# Side-chain swaps in a minibinder designed against an endonuclease

Target endonuclease: MTSKSRRRYSNSTGRVAEVRFVRAAENLGLTVKKSSHTEDIHDHVDYWLALNDKGRWGVDVKGNNLPDEIWVEIKNVRGNSGWLNGGATIIAFDMPEEHGFSVVDRIELKEWVDQNVEKELVGHKRDAYRKLYTRKDRQDVITKVILQDIRRLDSYRVWKYFLDY

Starting minibinder: MRSPAERERQDRFRFVFFEALLSVHEFRRIAAAARSRGDSSLAARFSPDSPFLRRRLRDLFRSRGLDEDDYRRALRELFDDQ

This is the structural model for those sequences.
Amino acid sequence: MTSKSRRRYSNSTGRVAEVRFVRAAENLGLTVKKSSHTEDIHDHVDYWLALNDKGRWGVDVKGNNLPDEIWVEIKNVRGNSGWLNGGATIIAFDMPEEHGFSVVDRIELKEWVDQNVEKELVGHKRDAYRKLYTRKDRQDVITKVILQDIRRLDSYRVWKYFLDY
Amino acid sequence: MRSPAERERQDRFRFVFFEALLSVHEFRRIAAAARSRGDSSLAARFSPDSPFLRRRLRDLFRSRGLDEDDYRRALRELFDDQ
Repeated sequence: MTSKSRRRYSNSTGRVAEVRFVRAAENLGLTVKKSSHTEDIHDHVDYWLALNDKGRWGVDVKGNNLPDEIWVEIKNVRGNSGWLNGGATIIAFDMPEEHGFSVVDRIELKEWVDQNVEKELVGHKRDAYRKLYTRKDRQDVITKVILQDIRRLDSYRVWKYFLDY
Repeated sequence: MRSPAERERQDRFRFVFFEALLSVHEFRRIAAAARSRGDSSLAARFSPDSPFLRRRLRDLFRSRGLDEDDYRRALRELFDDQ
């Protein structure tokens, strides 16, 4: 791993976000297992969740979110399918503003993006709200959304960092 | 070909079933706590057989565009005992 996976989940607070996620999930009664490298790379799944040792639901945890700046990856930096089109059932956005993770059904988010994001490719990230953007010298396709967009999804939930929230 | 669309529908059911399972788990926790304090009225309200749970689950499936067959399948898997 020499941190190639840093891009999947890498930031200076990666271990803190990981601990926060495990705790938030365990507060709901879930058990959490780290995915394999192959599942992470090919399926965009960070963890597998189960309840009472039953079931297996993949989750992809996304860090570095602000209420007015949440990046959604349609194609990754190599031009292949991004996590929006990946294998996780659940997307969990680390959202300190909510003192927890903003959690949604990946499929519902994908449908929302398909319906609400314009196909216009813009030249600057400041113009990327609900439009498509590609970073310089990359092949990715990303769009910016805001927390209010996420909160309108029927599947939207908050998994608090701590029980007393 | 059509596999991606079918996979996406299957994944939607998987998420909704996950939410249903969590709802059942939460009801069981609430009912158990109520029983331990002797609050039999609250324990009955949050029993797994509660009409509130059934209504919540049906509304959940309906809100996500899943049909009656999906809902009945989920009920069998959630409450399939013996």

All structures described here are models, and every effect on binding comes from a computed interface score rather than from a measurement.

## Step 1: p.Glu19Arg

The predicted effect of p.Glu19Arg, in the binder's first helix, is negative. Binder Glu19 forms a salt bridge with Arg157, on a strand of the target. Arginine still lies against Arg157, but an attraction becomes a pairing of positive charges, which probably explains the loss. The starting design remains the current lead.

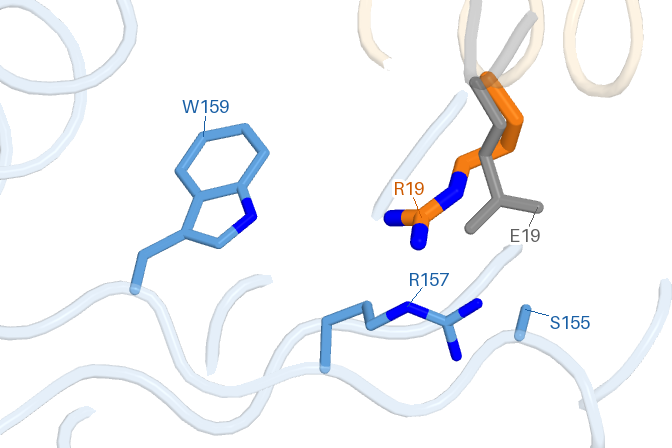
Close-up of p.Glu19Arg with target Ser155, Arg157 and Trp159, showing the old side chain in gray, the new one in orange and the target's residues in blue. Here and below, any dashes link polar atoms that lie close in one sampled model; the text goes by what most predictions agree on, which may be fewer bonds.

## Step 2: p.Glu8Thr + p.His25Leu + p.Ser63Met

With p.Glu8Thr + p.His25Leu + p.Ser63Met, the design is less likely to bind, by the model. Binder Glu8 rests on target Ile107, which the shorter threonine only grazes. Leu25 keeps the histidine's contact with target Leu51, and Met63, like the serine, hardly reaches target Asp154. Thinner packing on Ile107 may contribute, but no swap is isolated, and none is kept.

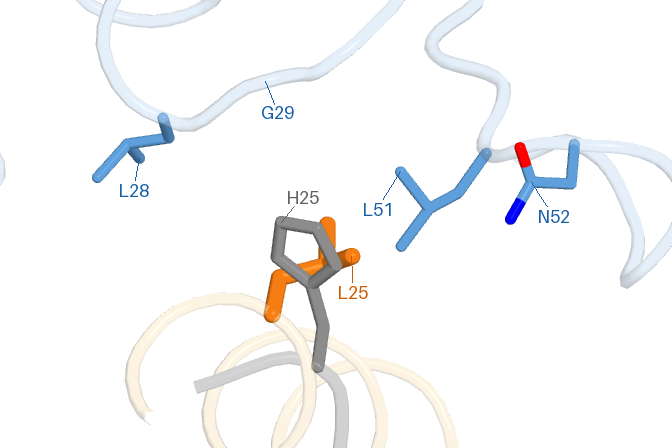
The p.His25Leu site with target Leu28, Gly29, Leu51 and Asn52.

## Step 3: p.Arg14Ser

The swap p.Arg14Ser leaves the score essentially unchanged. Binder Arg14 packs against target Trp57 and also makes a backbone hydrogen bond to it. Serine keeps that bond and trades the packing for a further hydrogen bond to Trp57, so the long side chain appears dispensable. The current lead retains arginine.

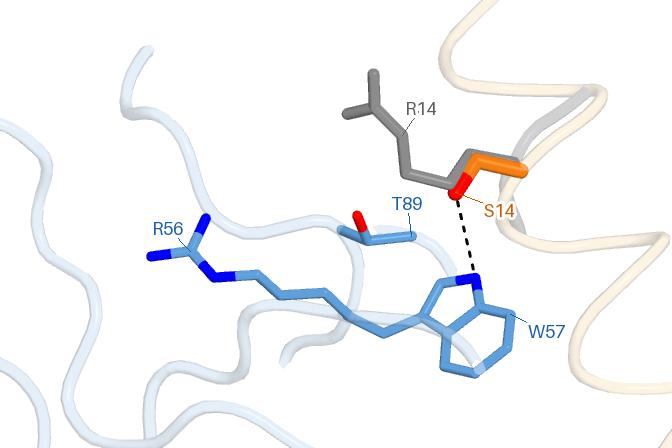
Close-up of p.Arg14Ser beside target Arg56, Trp57 and Thr89.

## Step 4: p.Phe15Asn

For p.Phe15Asn, the predicted effect is neutral. Binder Phe15 spreads over target Thr89, Ile90, Val104, Asp105 and Ser155. Asparagine contacts Thr89, Asp105 and Ile107 and hydrogen-bonds to Asp105. On this partly polar surface, that bond may offset the lost ring. The swap is not adopted.

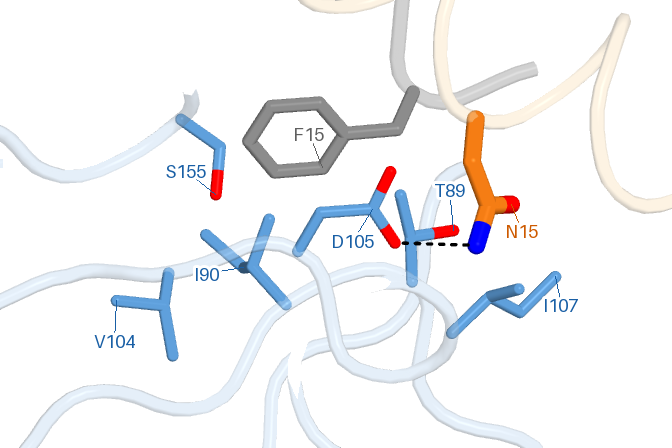
The p.Phe15Asn site among target Thr89, Ile90, Val104, Asp105, Ile107 and Ser155.

## Step 5: p.Phe15Leu + p.Leu22Tyr

The pair p.Phe15Leu + p.Leu22Tyr is far inferior by the score. The model cannot place this variant reliably, so its contacts are unknown. Leucine at binder position 15 offers neither a ring nor a side-chain hydrogen bond, and tyrosine may be too bulky where binder Leu22 meets target Leu30. Either could be responsible, and both are discarded.

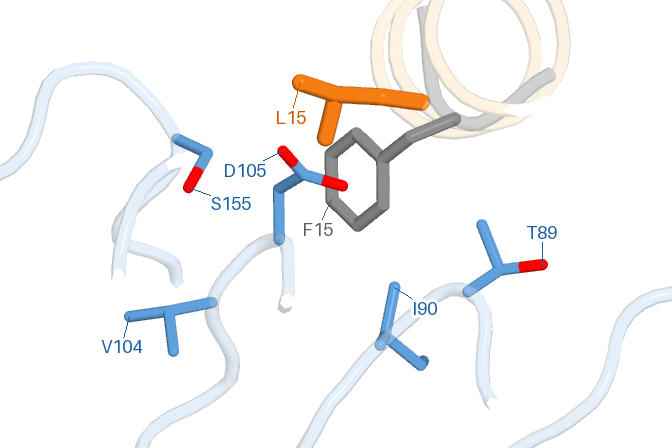
Close-up of p.Phe15Leu with target Thr89, Ile90, Val104, Asp105 and Ser155.

## Step 6: p.Asp11Glu + p.Arg64Glu

Combining p.Asp11Glu + p.Arg64Glu has a strongly negative predicted effect. No dependable binding mode emerges. In the current lead, binder Asp11 pairs with target Arg106 and touches Ile107, while binder Arg64, on the third helix, pairs with target Asp105. The first swap only lengthens an acid, whereas the second reverses a charge facing an acidic patch. Repulsion is a plausible but unisolated cause, and the pair is dropped.

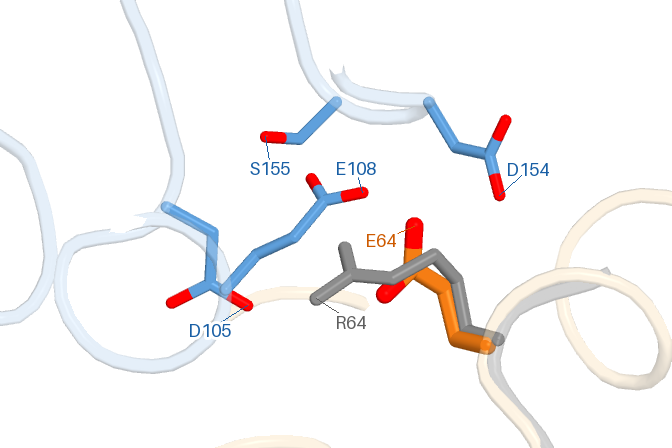
The p.Arg64Glu variant laid onto the earlier design's pose, with target Asp105, Glu108, Asp154 and Ser155.

## Step 7: p.Leu21Ala

By the model, p.Leu21Ala makes the design more likely to bind. Binder Leu21 lies against target Leu51 and Trp57, whereas alanine merely brushes Leu51. Elsewhere, binder Arg14 gains contact with target Thr89. Lost packing does not itself explain a gain, but a smaller side chain may let the helix settle more comfortably. This variant becomes the current lead.

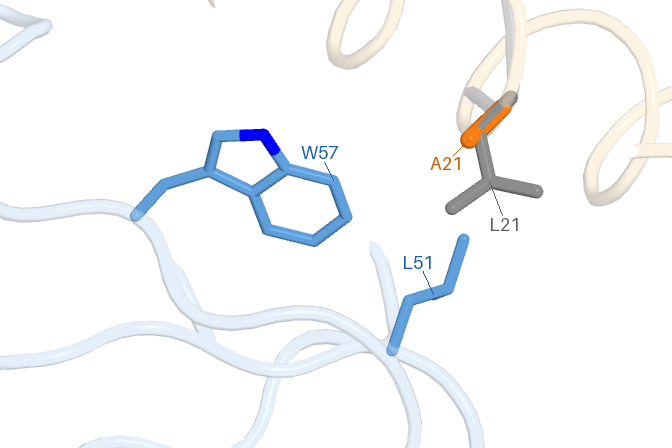
Close-up of p.Leu21Ala next to target Leu51 and Trp57.

## Step 8: p.Arg64Tyr

The p.Arg64Tyr variant is inferior by the score. In the current lead, binder Arg64 hydrogen-bonds to the backbone of target Asp154 and packs against Asp154 and Ser155, although it sits near the like-charged Arg157. Tyrosine only skims target Asp105, Glu108, Asp154 and Ser155, and the bridge from binder Asp11 to target Arg106 disappears. A neutral ring seems poorly matched to these acids, so arginine stays.

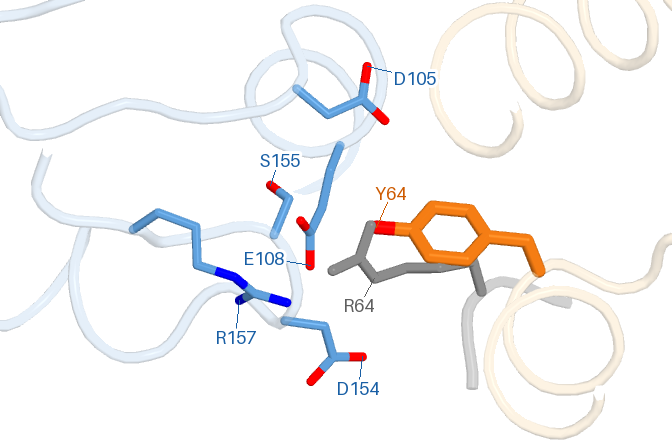
The p.Arg64Tyr site facing target Asp105, Glu108, Asp154, Ser155 and Arg157.

## Step 9: p.Arg14Ser + p.Phe17Ser + p.Phe18Leu

Together, p.Arg14Ser + p.Phe17Ser + p.Phe18Leu have a positive predicted effect. All shrink binder side chains around target Trp57. Ser14 keeps the backbone bond to Trp57 and adds a hydrogen bond to target Thr89, while Ser17 replaces ring packing with a hydrogen bond to Trp57. Leu18 holds target Trp57 and Ile90 but gives up the phenylalanine's reach to Leu30, Leu49 and Trp159.

Binder Ala21 now meets Trp57, and binder Arg64 regains its bridge to target Asp105, suggesting a better-seated helix. Ser14 alone is neutral in step 3, on a different background, so the credit belongs to the set. All three swaps enter the current lead.

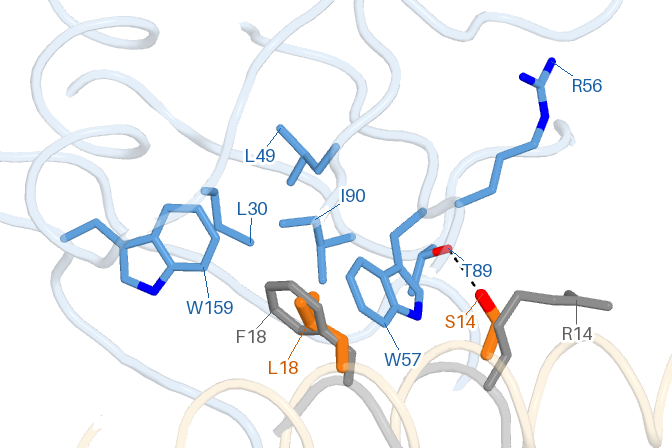
Close-up of p.Phe18Leu and p.Arg14Ser with target Leu30, Leu49, Arg56, Trp57, Thr89, Ile90 and Trp159.

## Step 10: p.Glu8Leu + p.Phe52Arg

The design carrying p.Glu8Leu + p.Phe52Arg is superior by the score. Binder Glu8 now sits near target Glu111, acid beside acid. Leucine removes that charge and packs against target Ile107, and binder Arg64 gains a bridge to target Asp154. Binder position 52 has no persistent target contact with either residue. The contacts point toward Leu8, though an indirect contribution from Arg52 cannot be excluded. Both are carried forward.

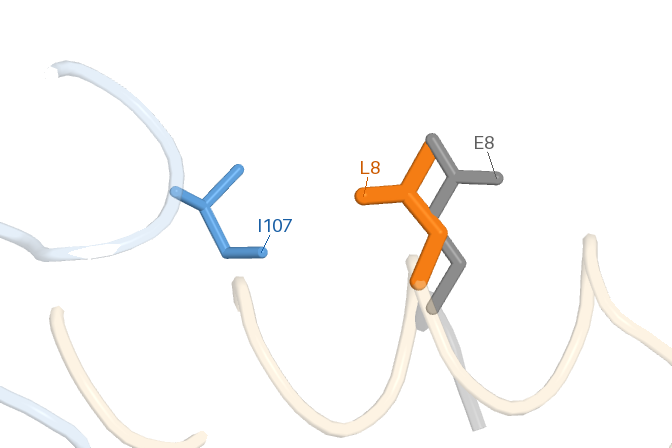
The p.Glu8Leu site beside target Ile107.

## Step 11: p.Arg12Tyr + p.Phe15Asp + p.Leu18Phe

After p.Arg12Tyr + p.Phe15Asp + p.Leu18Phe, the design is much less likely to bind, by the model. Its placement is too uncertain to assign contacts. Tyrosine cannot preserve the salt bridge from binder Arg12 to target Glu111. Aspartate at binder position 15, unlike the tolerated asparagine, would bring negative charge toward target Asp105, and binder Phe18 restores bulk beside target Trp57. These possible causes cannot be separated, and the current lead stands.

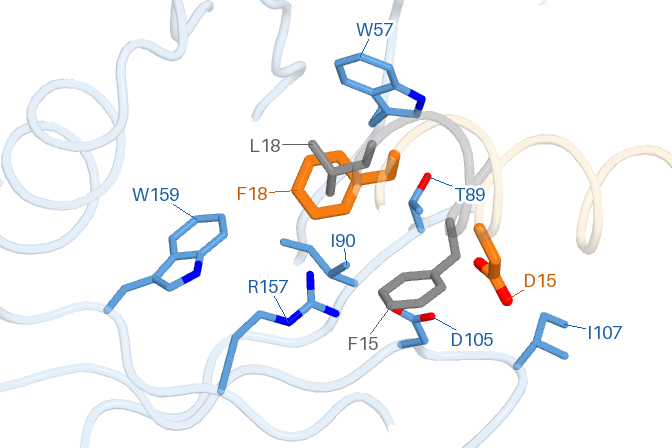
Close-up of p.Leu18Phe and p.Phe15Asp with target Trp57, Thr89, Ile90, Asp105, Ile107, Arg157 and Trp159.

## Step 12: p.Ser14Arg + p.Val16Ala + p.Ala21Leu

The predicted effect of p.Ser14Arg + p.Val16Ala + p.Ala21Leu is strongly negative. Binder Arg14 keeps the backbone bond to target Trp57 but exchanges the serine's bond to target Thr89 for one to the backbone of target Arg56. Binder Leu21 again touches target Leu51 and Trp57, and position 16 stays out of steady contact.

Binder Ser17 loses its bond to Trp57, and binder Arg64 loses its bridges to target Asp105 and Asp154. Restored bulk may displace the helix, consistent with step 7, but no single swap can be blamed. None is retained.

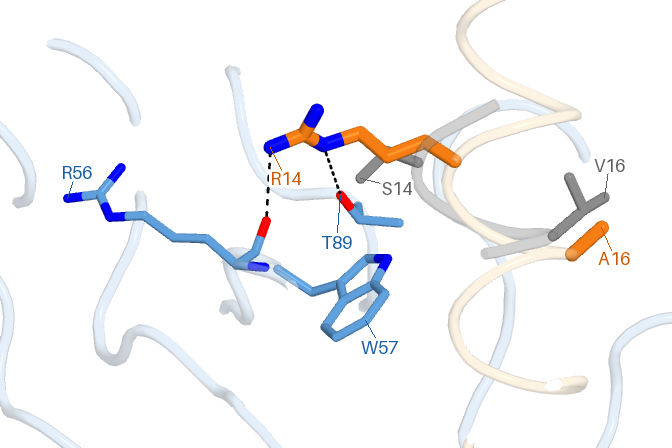
The p.Ser14Arg and p.Val16Ala sites with target Arg56, Trp57 and Thr89.

## Step 13: p.Ser17Tyr

By the score, p.Ser17Tyr is inferior to the current lead. Ring packing replaces binder Ser17's hydrogen bond to target Trp57. Binder Ala21 loses contact with Trp57, and binder Asp11 loses its bridge to target Arg106. The large ring probably shifts the helix at the expense of other contacts, so serine is kept.

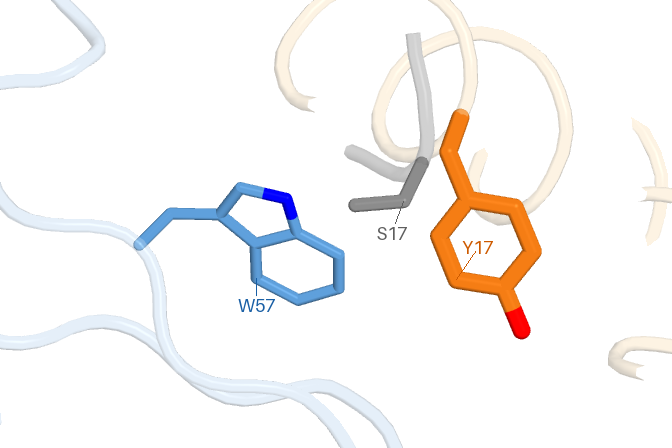
Close-up of p.Ser17Tyr against target Trp57.

## Step 14: p.Arg28Glu + p.Arg29Gln

The model rates p.Arg28Glu + p.Arg29Gln as less likely to bind. Neither binder arginine contacts the target consistently, nor does Gln29, and Glu28 scarcely reaches target Asn52. Farther away, binder Arg64 loses its bridges to target Asp105 and Glu108. The local contacts do not explain the decline, and both arginines remain.

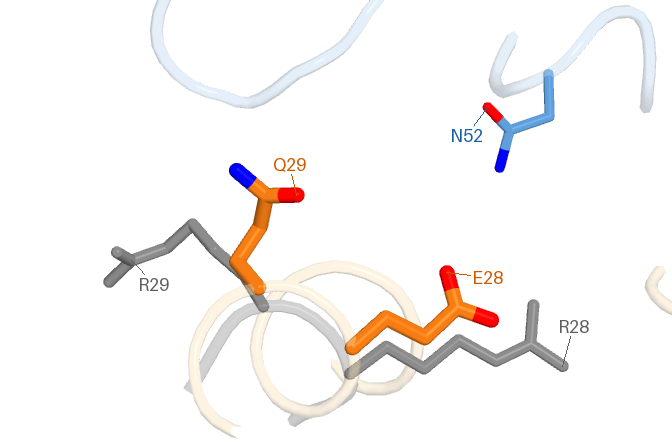
The p.Arg28Glu and p.Arg29Gln sites with target Asn52.

## Step 15: p.Leu18Ile + p.Arg64Lys

With p.Leu18Ile + p.Arg64Lys, the score is about level. Binder Ile18 keeps the leucine's contact with target Trp57 but not Ile90. Binder Arg64 bridges to target Asp105, Glu108 and Asp154, whereas lysine reaches only Asp105. Preserving aliphatic character and positive charge may be enough, but the pair is not adopted.

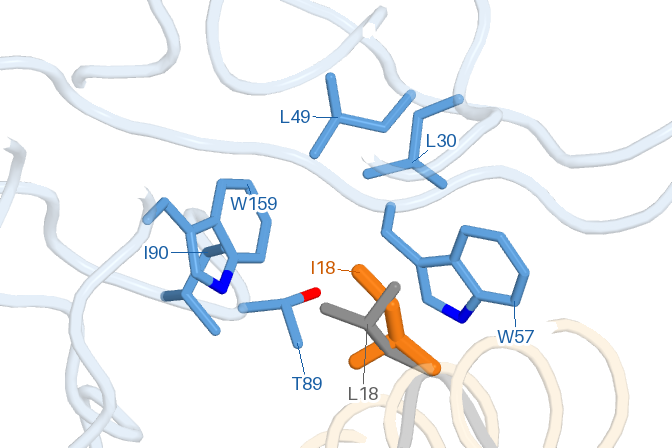
Close-up of p.Leu18Ile with target Leu30, Leu49, Trp57, Thr89, Ile90 and Trp159.

## The final design

The best design overall comes from step 10 and carries p.Glu8Leu + p.Arg14Ser + p.Phe17Ser + p.Phe18Leu + p.Leu21Ala + p.Phe52Arg. It is far superior to the start by the score, and its interface is modelled with confidence.

Final minibinder: MRSPAERLRQDRFSFVSLEAALSVHEFRRIAAAARSRGDSSLAARFSPDSPRLRRRLRDLFRSRGLDEDDYRRALRELFDDQ

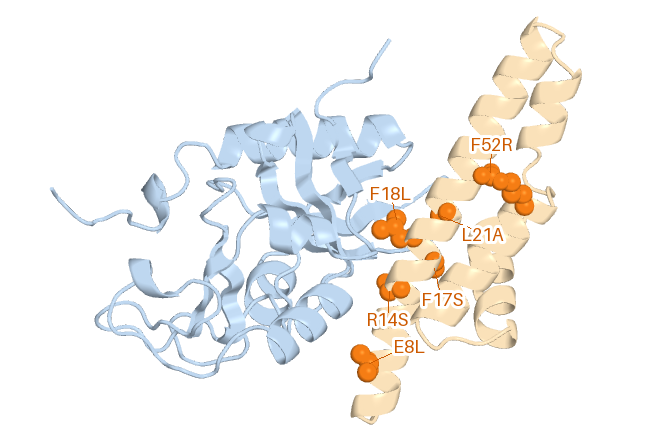
The whole final complex, with the target in pale blue, the binder in pale orange and side chains that differ from the start as orange spheres.

## What the predictions favor against this target

The binder's first helix carries most of the modelled interface. Around target Trp57, the predictions favor compact binder side chains: serines that hydrogen-bond at 14 and 17, an aliphatic residue at 18 and alanine at 21. Binder Leu8 covers target Ile107, while Leu22 and His25 meet target Leu30 and Leu51. Binder position 15 accepts either phenylalanine or an asparagine that bonds to target Asp105.

Complementary charges surround this core. Binder Asp11, Arg12 and Glu19 pair with target Arg106, Glu111 and Arg157, respectively. Binder position 64 is best kept positive, facing target Asp105, Glu108 and Asp154. Binder Leu78 and Asp80 add packing and a salt bridge at target Lys54, though neither is varied.

The predictions disfavor bulk at binder positions 17 and 21, a positive charge at 19 and loss of the positive charge at 64. Evidence against an acid at 15, tyrosine at 12 or 22, and replacing Arg28 and Arg29 is weaker, because it comes only from combined swaps.